# Mutations at the interface of a minibinder and a MIP18 family-like protein

The target is a bacterial MIP18 family-like domain-containing protein, and the sequence used may be just one domain of it. The site is a face of its β-strands that mixes valines with arginines and a histidine, bordered by helical residues and a loop tryptophan.

Target sequence: MRIHDSGEAKLQRRMPAAAPAPEGAGLVEQIKARIQEVHDPEIPVNLYDLGLIYEIRPSAASRSCVIRMTLTSANCPEAQSLPVQVQQAAESVDGIDHAHVVLVWEPAWDKSMMSDEAQLHLGLL

Starting minibinder, 91 residues: SRDERIERRLREIALRVLRALGVRGVRLKDISAFLFPDPERGTLDIYVILFPHLAAELEYPLSEYRGMDWRRARRDIRRELRRRVERLRRQ

This is the structural model for those sequences.
Amino acid sequence: MRIHDSGEAKLQRRMPAAAPAPEGAGLVEQIKARIQEVHDPEIPVNLYDLGLIYEIRPSAASRSCVIRMTLTSANCPEAQSLPVQVQQAAESVDGIDHAHVVLVWEPAWDKSMMSDEAQLHLGLL
Amino acid sequence: SRDERIERRLREIALRVLRALGVRGVRLKDISAFLFPDPERGTLDIYVILFPHLAAELEYPLSEYRGMDWRRARRDIRRELRRRVERLRRQ
């Protein structure tokens, strides 16, 4: 199922920006905050609130992280650009030199994986 | 370094597997591999990625970090990459 076809095809307003990570936040929260700045090109919701990010796993010792994520469709043209944007977002965090994005298809994404805030914004709750 | 030698070997295995599966145009430089030891979980996680579409994710006991079972690793990489290639071909 495509997010941009949630019955509001002409609604283009973005969700309010997510709060920045609090000072002193751990690497997971910092990486999450940067990923929340990455938006789907069709749906006005960031990738984290869309539920596309399945795992954020940093290692302070190696200055790296692994991010497991999915897409709403395997045939999506975004398959080449969104993972790169997530990688770049994670690498903008102090303490992370290398981010490794792993594109996965299990579990399959579905709209119930969106945050409650995203579902409310899109009129699905 | 030792990690780099292991990671290079993993990339070489993945390249051979992908070619055997009929995936064309893949070069060694297109494949990354990295070791992610996690003492808290007691695991050695291994990721072999043809970015961004194909990945093998392997999870072994942390003790494998000192001595890799290469026969098992080759089988696991082949299994995971075959599954992912077959998924993409159905698309």
């Amino acid at each position: 199922m495509r997010i941009h076809d949630s019955g509001e095809a002409k609604l283009q307003r973005r969700m309010p920006a997510a709060a920045p990570a609090p000072e002193g936040a751990g690497l997971v929260e910092q990486i999450k905050a940067r990923i929340q700045e990455v938006h789907d090109p069709e749906i006005p919701v960031n990738l984290y609130d869309l539920g596309l990010i399945y795992e954020i796993r940093p290692s302070a010792a190696s200055r790296s992280c692994v991010i497991r994520m999915t897409l709403t469709s395997a045939n999506c043209p975004e398959a080449q650009s969104l993972p790169v944007q997530v990688q770049q977002a994670a690498e903008s965090v102090d303490g992370i030199d290398h981010a490794h994005v792993v594109l996965v298809w299990e579990p399959a994404w579905d709209k119930s994986m969106m945050s409650d805030e995203a579902q409310l914004h899109l009129g699905l709750l | 370094s030792r990690d780099e030698r292991i990671e290079r070997r993993l990339r070489e295995i993945a390249l051979r597997v992908l070619r055997a599966l009929g995936v064309r145009g893949v070069r060694l430089k297109d494949i990354s591999a990295f070791l992610f030891p996690d003492p808290e979980r007691g695991t050695l996680d291994i990721y072999v990625i043809l970015f961004p579409h194909l990945a093998a994710e392997l999870e072994y006991p942390l003790s494998e970090y000192r001595g890799m079972d290469w026969r098992r690793a080759r089988r696991d990489i082949r299994r995971e990459l075959r599954r992912r290639v077959e998924r993409l071909r159905r698309q």

All structures and outcomes are computed rather than measured, with changes in binding inferred from how a model rates each predicted interface. Each mutant is made from the best design so far and compared with it. Target residues are always labelled as such; all others belong to the binder.

## The first strand and first helix

F34A, in the first strand, leaves predicted affinity about unchanged. Phenylalanine rests against target V66 and H100, whereas alanine reaches only the histidine. D38 loses its salt bridge to target R57, but P52 gains a backbone hydrogen bond with target L103 and A55 meets target V102. These gains may offset the losses, and F34 stays.

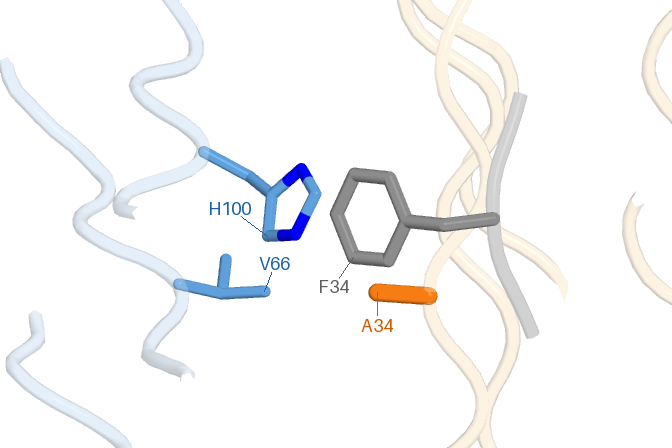
F34A beside target V66 and H100, with the old side chain gray, the new one orange and target residues blue. Here and below, any dashes link polar atoms that lie close in one sampled model; a bond that most other predictions lack is treated as absent in the text.

F34H increases predicted affinity and is carried forward. Histidine, a more polar ring, keeps the contacts with target V66 and H100. Y47 gains packing against target R57 and R68, and P52 against target V101. The D38 salt bridge goes, as do contacts from F36 to target S59 and from F51 to target P83. The benefit may come from this resettling of the surrounding interface.

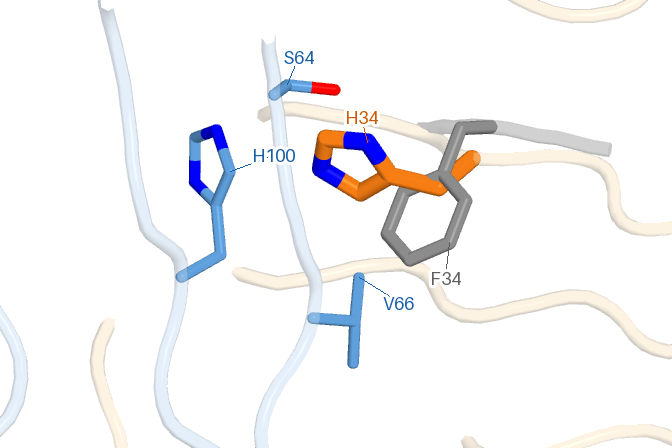
F34H near target S64, V66 and H100, with the old binder laid onto the new pose.

R5E, in the first helix, ranks far lower. R5 has no stable contact with the target, yet the mutant cannot be placed reliably. Reversing the charge may disturb the binder itself, but the contacts offer no explanation.

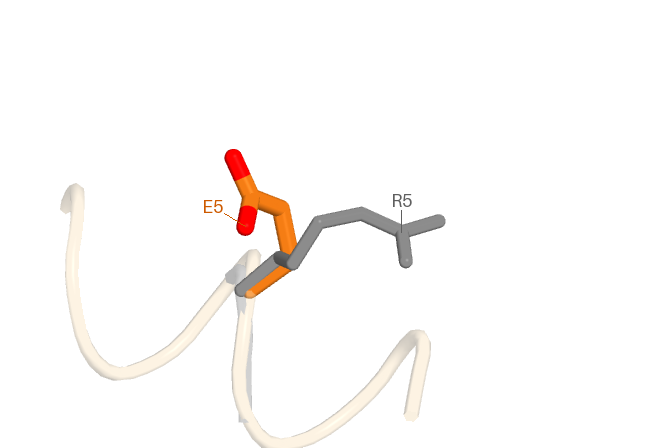
R5E laid onto the earlier design's pose, with no target residue close enough to draw.

D38V is a much poorer predicted binder. In the best design so far, this first-strand aspartate only grazes target R57, and with valine the binding arrangement becomes uncertain. A negative charge near that arginine may be useful even without a steady salt bridge.

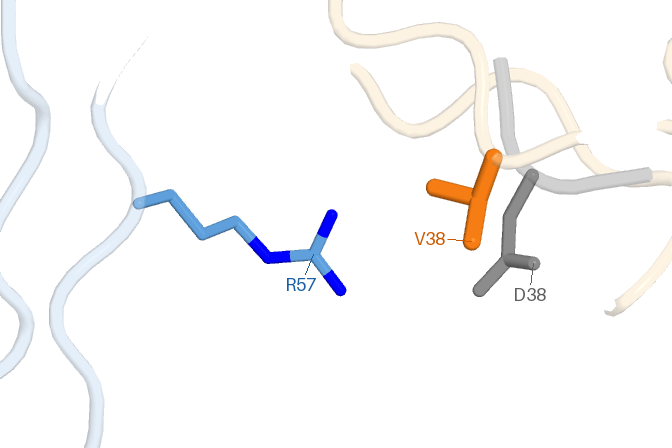
D38V beside target R57.

With F36Y, predicted affinity decreases sharply. F36 lies on the first strand against target R57 and V66, while the tyrosine mutant has no dependable placement. Tyrosine adds only a hydroxyl, which may lack room or a hydrogen-bond partner here.

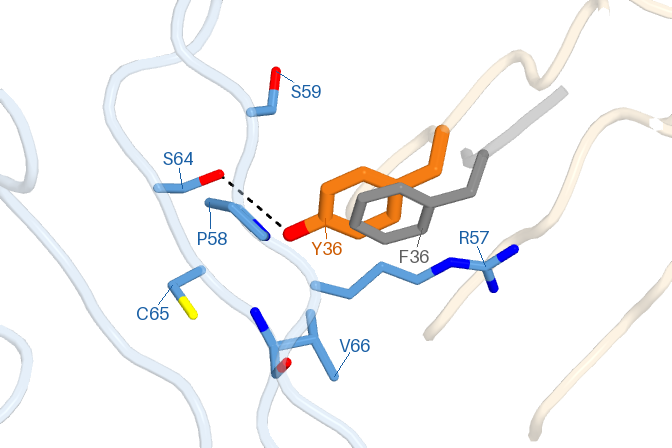
F36Y among target residues including R57, S59 and V66.

A20E also ranks far lower. This first-helix alanine makes no lasting target contact, and glutamate leaves the modelled complex in doubt. A larger, charged side chain could upset the binder's own packing, though the interface cannot confirm that.

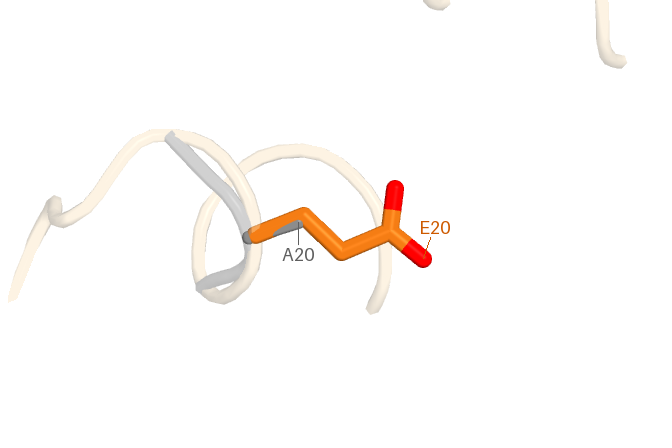
A20E laid onto the earlier design's pose, with no target residue near enough to show.

H34P greatly decreases predicted affinity. Proline touches target S62 in place of target V66 and H100, and the binder shifts. S32 loses its hydrogen bond to target H100 and Y47 its packing against target R57 and R68, despite gains that include a restored D38 salt bridge. Proline lacks a backbone amide hydrogen and probably distorts the strand.

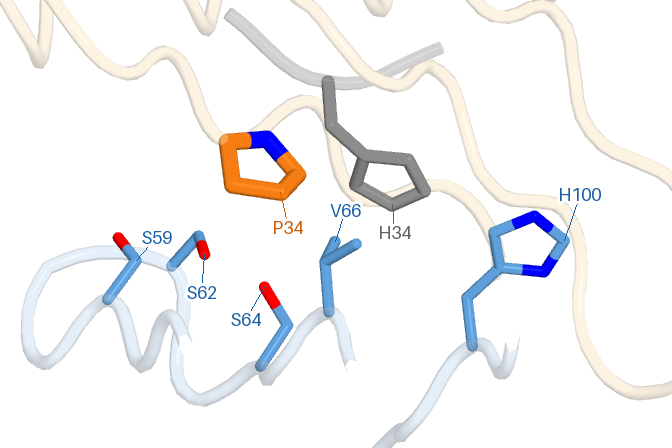
H34P with target S59, S62, S64, V66 and H100.

## The third helix and the strand face

R87K, in the third helix, makes a far poorer predicted binder. Lysine keeps the positive charge and the contact with target W105. However, P52, H53 and E57 lose their packing against target V101, L103 and V102, respectively, while F51 picks up target P83 and V84. Arginine's flat guanidinium group may sit against the tryptophan in a way that keeps the binder aligned along the neighbouring target strand.

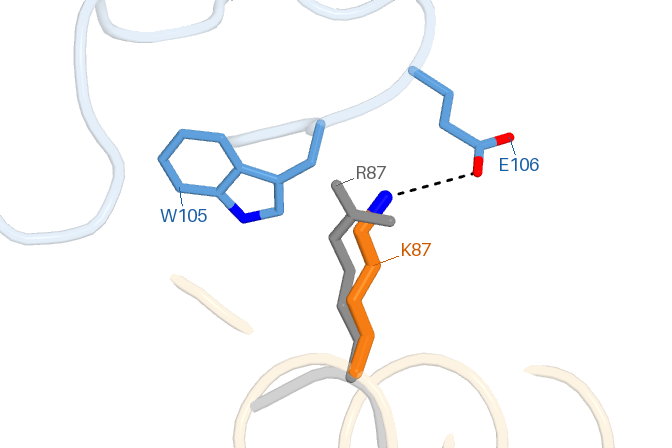
R87K near target W105 and E106, with the old binder laid onto the new pose.

P37F ranks much lower than the best design so far. The first-strand proline has no persistent target contact, whereas F37 forms backbone hydrogen bonds to target S59 and S62 in a shifted complex. Other contacts appear too, but S32 loses its bond to target H100, H34 leaves target V66, and D45 no longer packs against target R57. Proline may help hold the strand in a favorable shape.

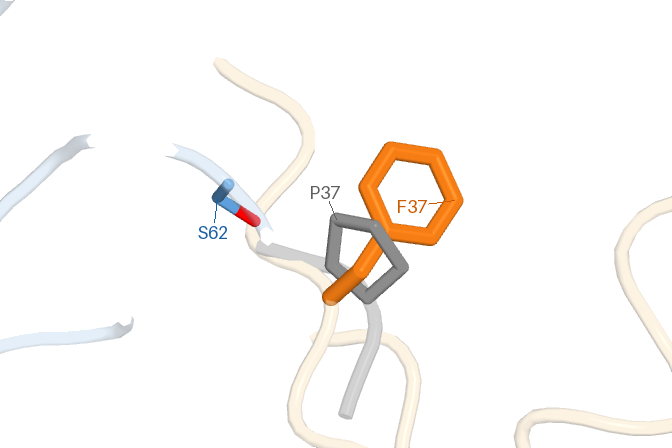
P37F near target S62, with the old binder laid onto the new pose.

Predicted affinity decreases steeply with A55V, in the third strand. Alanine fits against target V102, but valine finds no steady partner, and L54 takes over that contact. P52 loses its packing against target V101 and L103, and S32 its bond to target H100. The branched side chain is probably too bulky for this close approach.

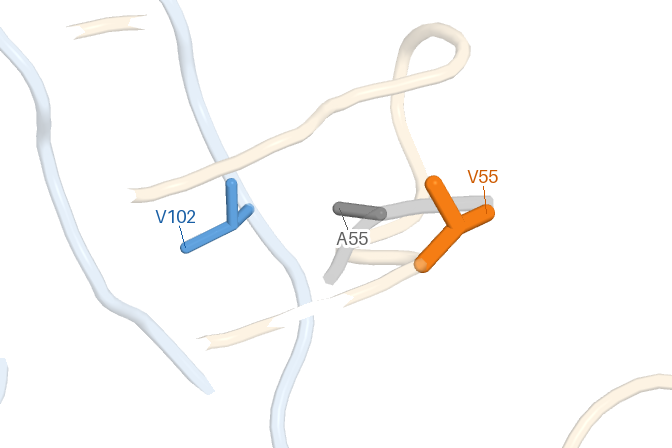
A55V beside target V102.

R87E is a poorer predicted binder. Glutamate gives up the arginine's contact with target W105, consistent with an aromatic face preferring a cation to an anion. Yet the setback is smaller than with lysine, so charge alone cannot explain the preference for arginine.

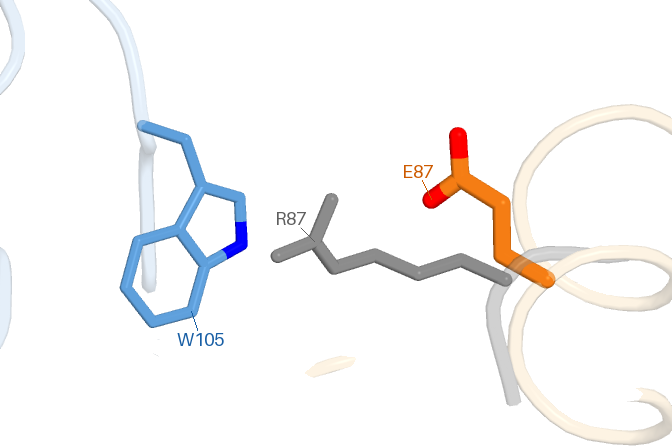
R87E beside target W105.

H34L ranks lower. Leucine retains target H100 but loses target V66. Packing also disappears between Y47 and target R57, and between P52 and target V101 and L103, while F51 gains target P83, V84 and Q87. Of the residues tried here, only the aromatic ones span target V66 and H100. Since alanine matches phenylalanine, however, that reach cannot fully account for histidine's advantage.

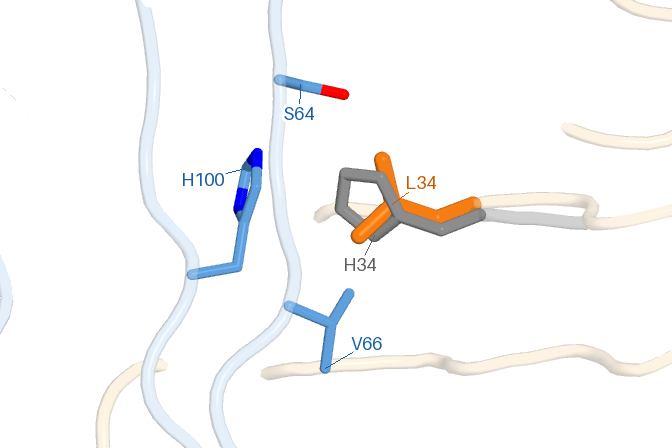
H34L with target S64, V66 and H100.

## The loop after the second strand and the neighbouring strands

H53Q increases predicted affinity and joins F34H in the best design so far. The loop histidine lies against target A79 and L103. Glutamine keeps the leucine contact and forms a hydrogen bond to the backbone of target A79. Its flexible amide seems well suited to reaching that backbone without disturbing the rest of the interface.

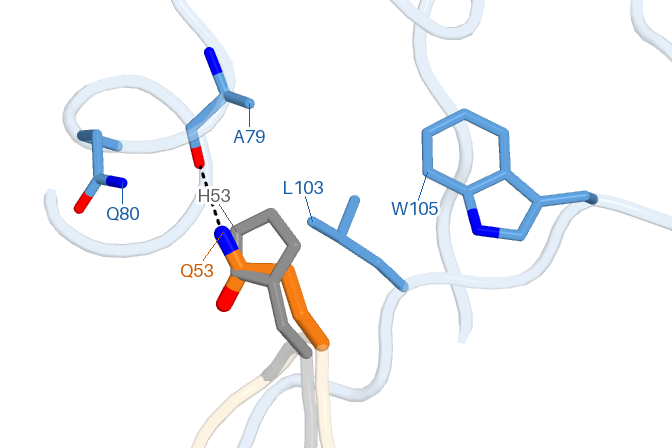
H53Q with target A79, Q80, L103 and W105.

S32R, on the first strand, is a much poorer predicted binder. Serine only brushes target H100 in the best design so far, while arginine packs against it, and E57 gains packing against target R68. These added contacts do not explain the decline, although a long, positive side chain may be awkward on a face that already carries arginines.

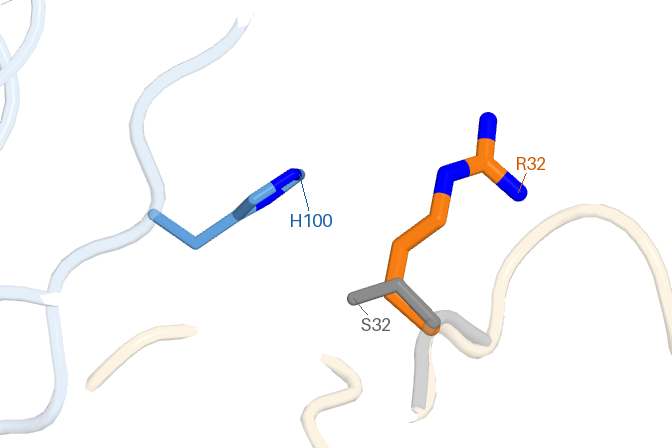
S32R beside target H100.

E59R, in the third strand, ranks higher and is kept. Glutamate has no stable target contact, and the new arginine sits near target R57, where like charges would ordinarily repel. The contacts therefore do not account for the gain, which may arise within the binder.

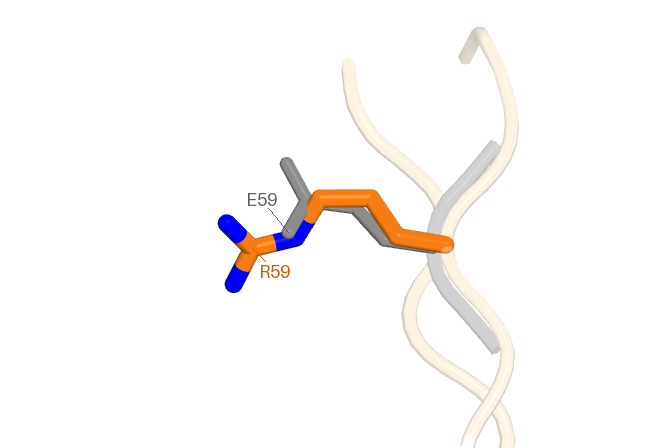
E59R, with no target residue close enough to draw.

Y47L, in the second strand, decreases predicted affinity by a wide margin. Tyrosine hydrogen-bonds to target R57 and lies against target R57, V66 and R68. Leucine instead touches target H100 and V102. H34 also loses target V66, and F36 and D45 lose their packing against target R57. The tyrosine probably organizes this region, offering a broad ring to the valine and arginines along with a hydroxyl that leucine lacks.

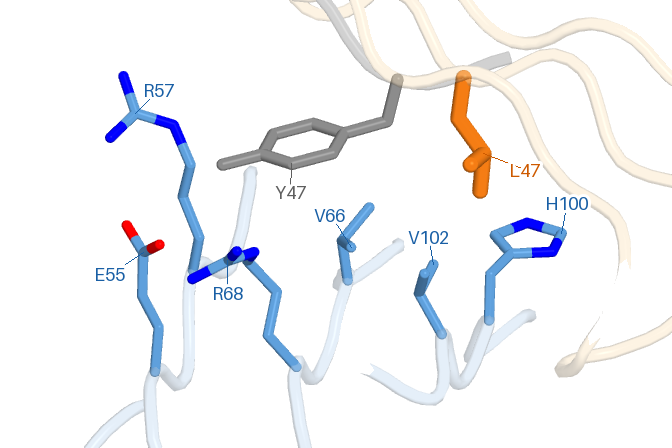
Y47L among target residues including R57, V66, R68, H100 and V102.

## The whole interface

The best design overall is F34H/H53Q/E59R. It ranks far higher than the starting design, and its interface is predicted with confidence.

Final sequence: SRDERIERRLREIALRVLRALGVRGVRLKDISAHLFPDPERGTLDIYVILFPQLAAELRYPLSEYRGMDWRRARRDIRRELRRRVERLRRQ

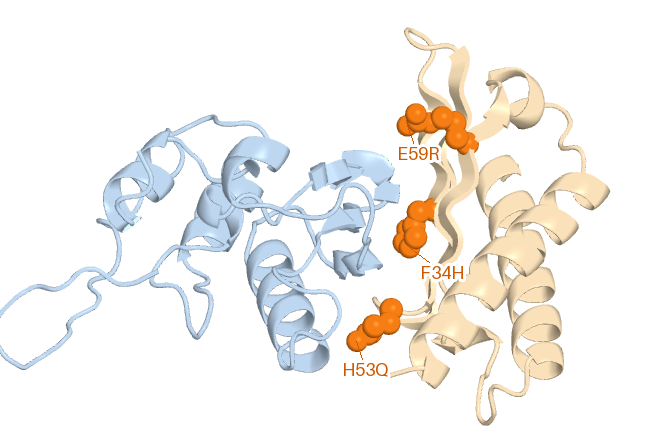
The final complex, with the target pale blue, the binder pale orange and the side chains that differ from the start as orange spheres.

The predictions favor an aromatic cluster around target V66: histidine at position 34, phenylalanine at 36 and tyrosine at 47, with I49 bridging target V66 and V102. D45 and E57 add salt bridges to target R57 and R68, respectively. Along the target strand leading to the tryptophan, P52 and R84 hydrogen-bond to the backbone of target L103. The roles of I49, D45, E57, P52 and R84 rest on the modelled structure alone, since no mutant tests them.

Around this core, the predictions favor glutamine at 53 to reach the backbone of target A79, arginine at 87 against target W105, and small side chains at 32 and 55, facing target H100 and V102. They also prefer arginine to glutamate at 59, for no evident reason.

They disfavor added bulk at 32 or 55, proline or leucine at 34, leucine at 47, and even the conservative changes F36Y and R87K. Residues with little or no target contact also call for care: the replacements tried for R5, A20, P37 and D38 all greatly decrease predicted affinity.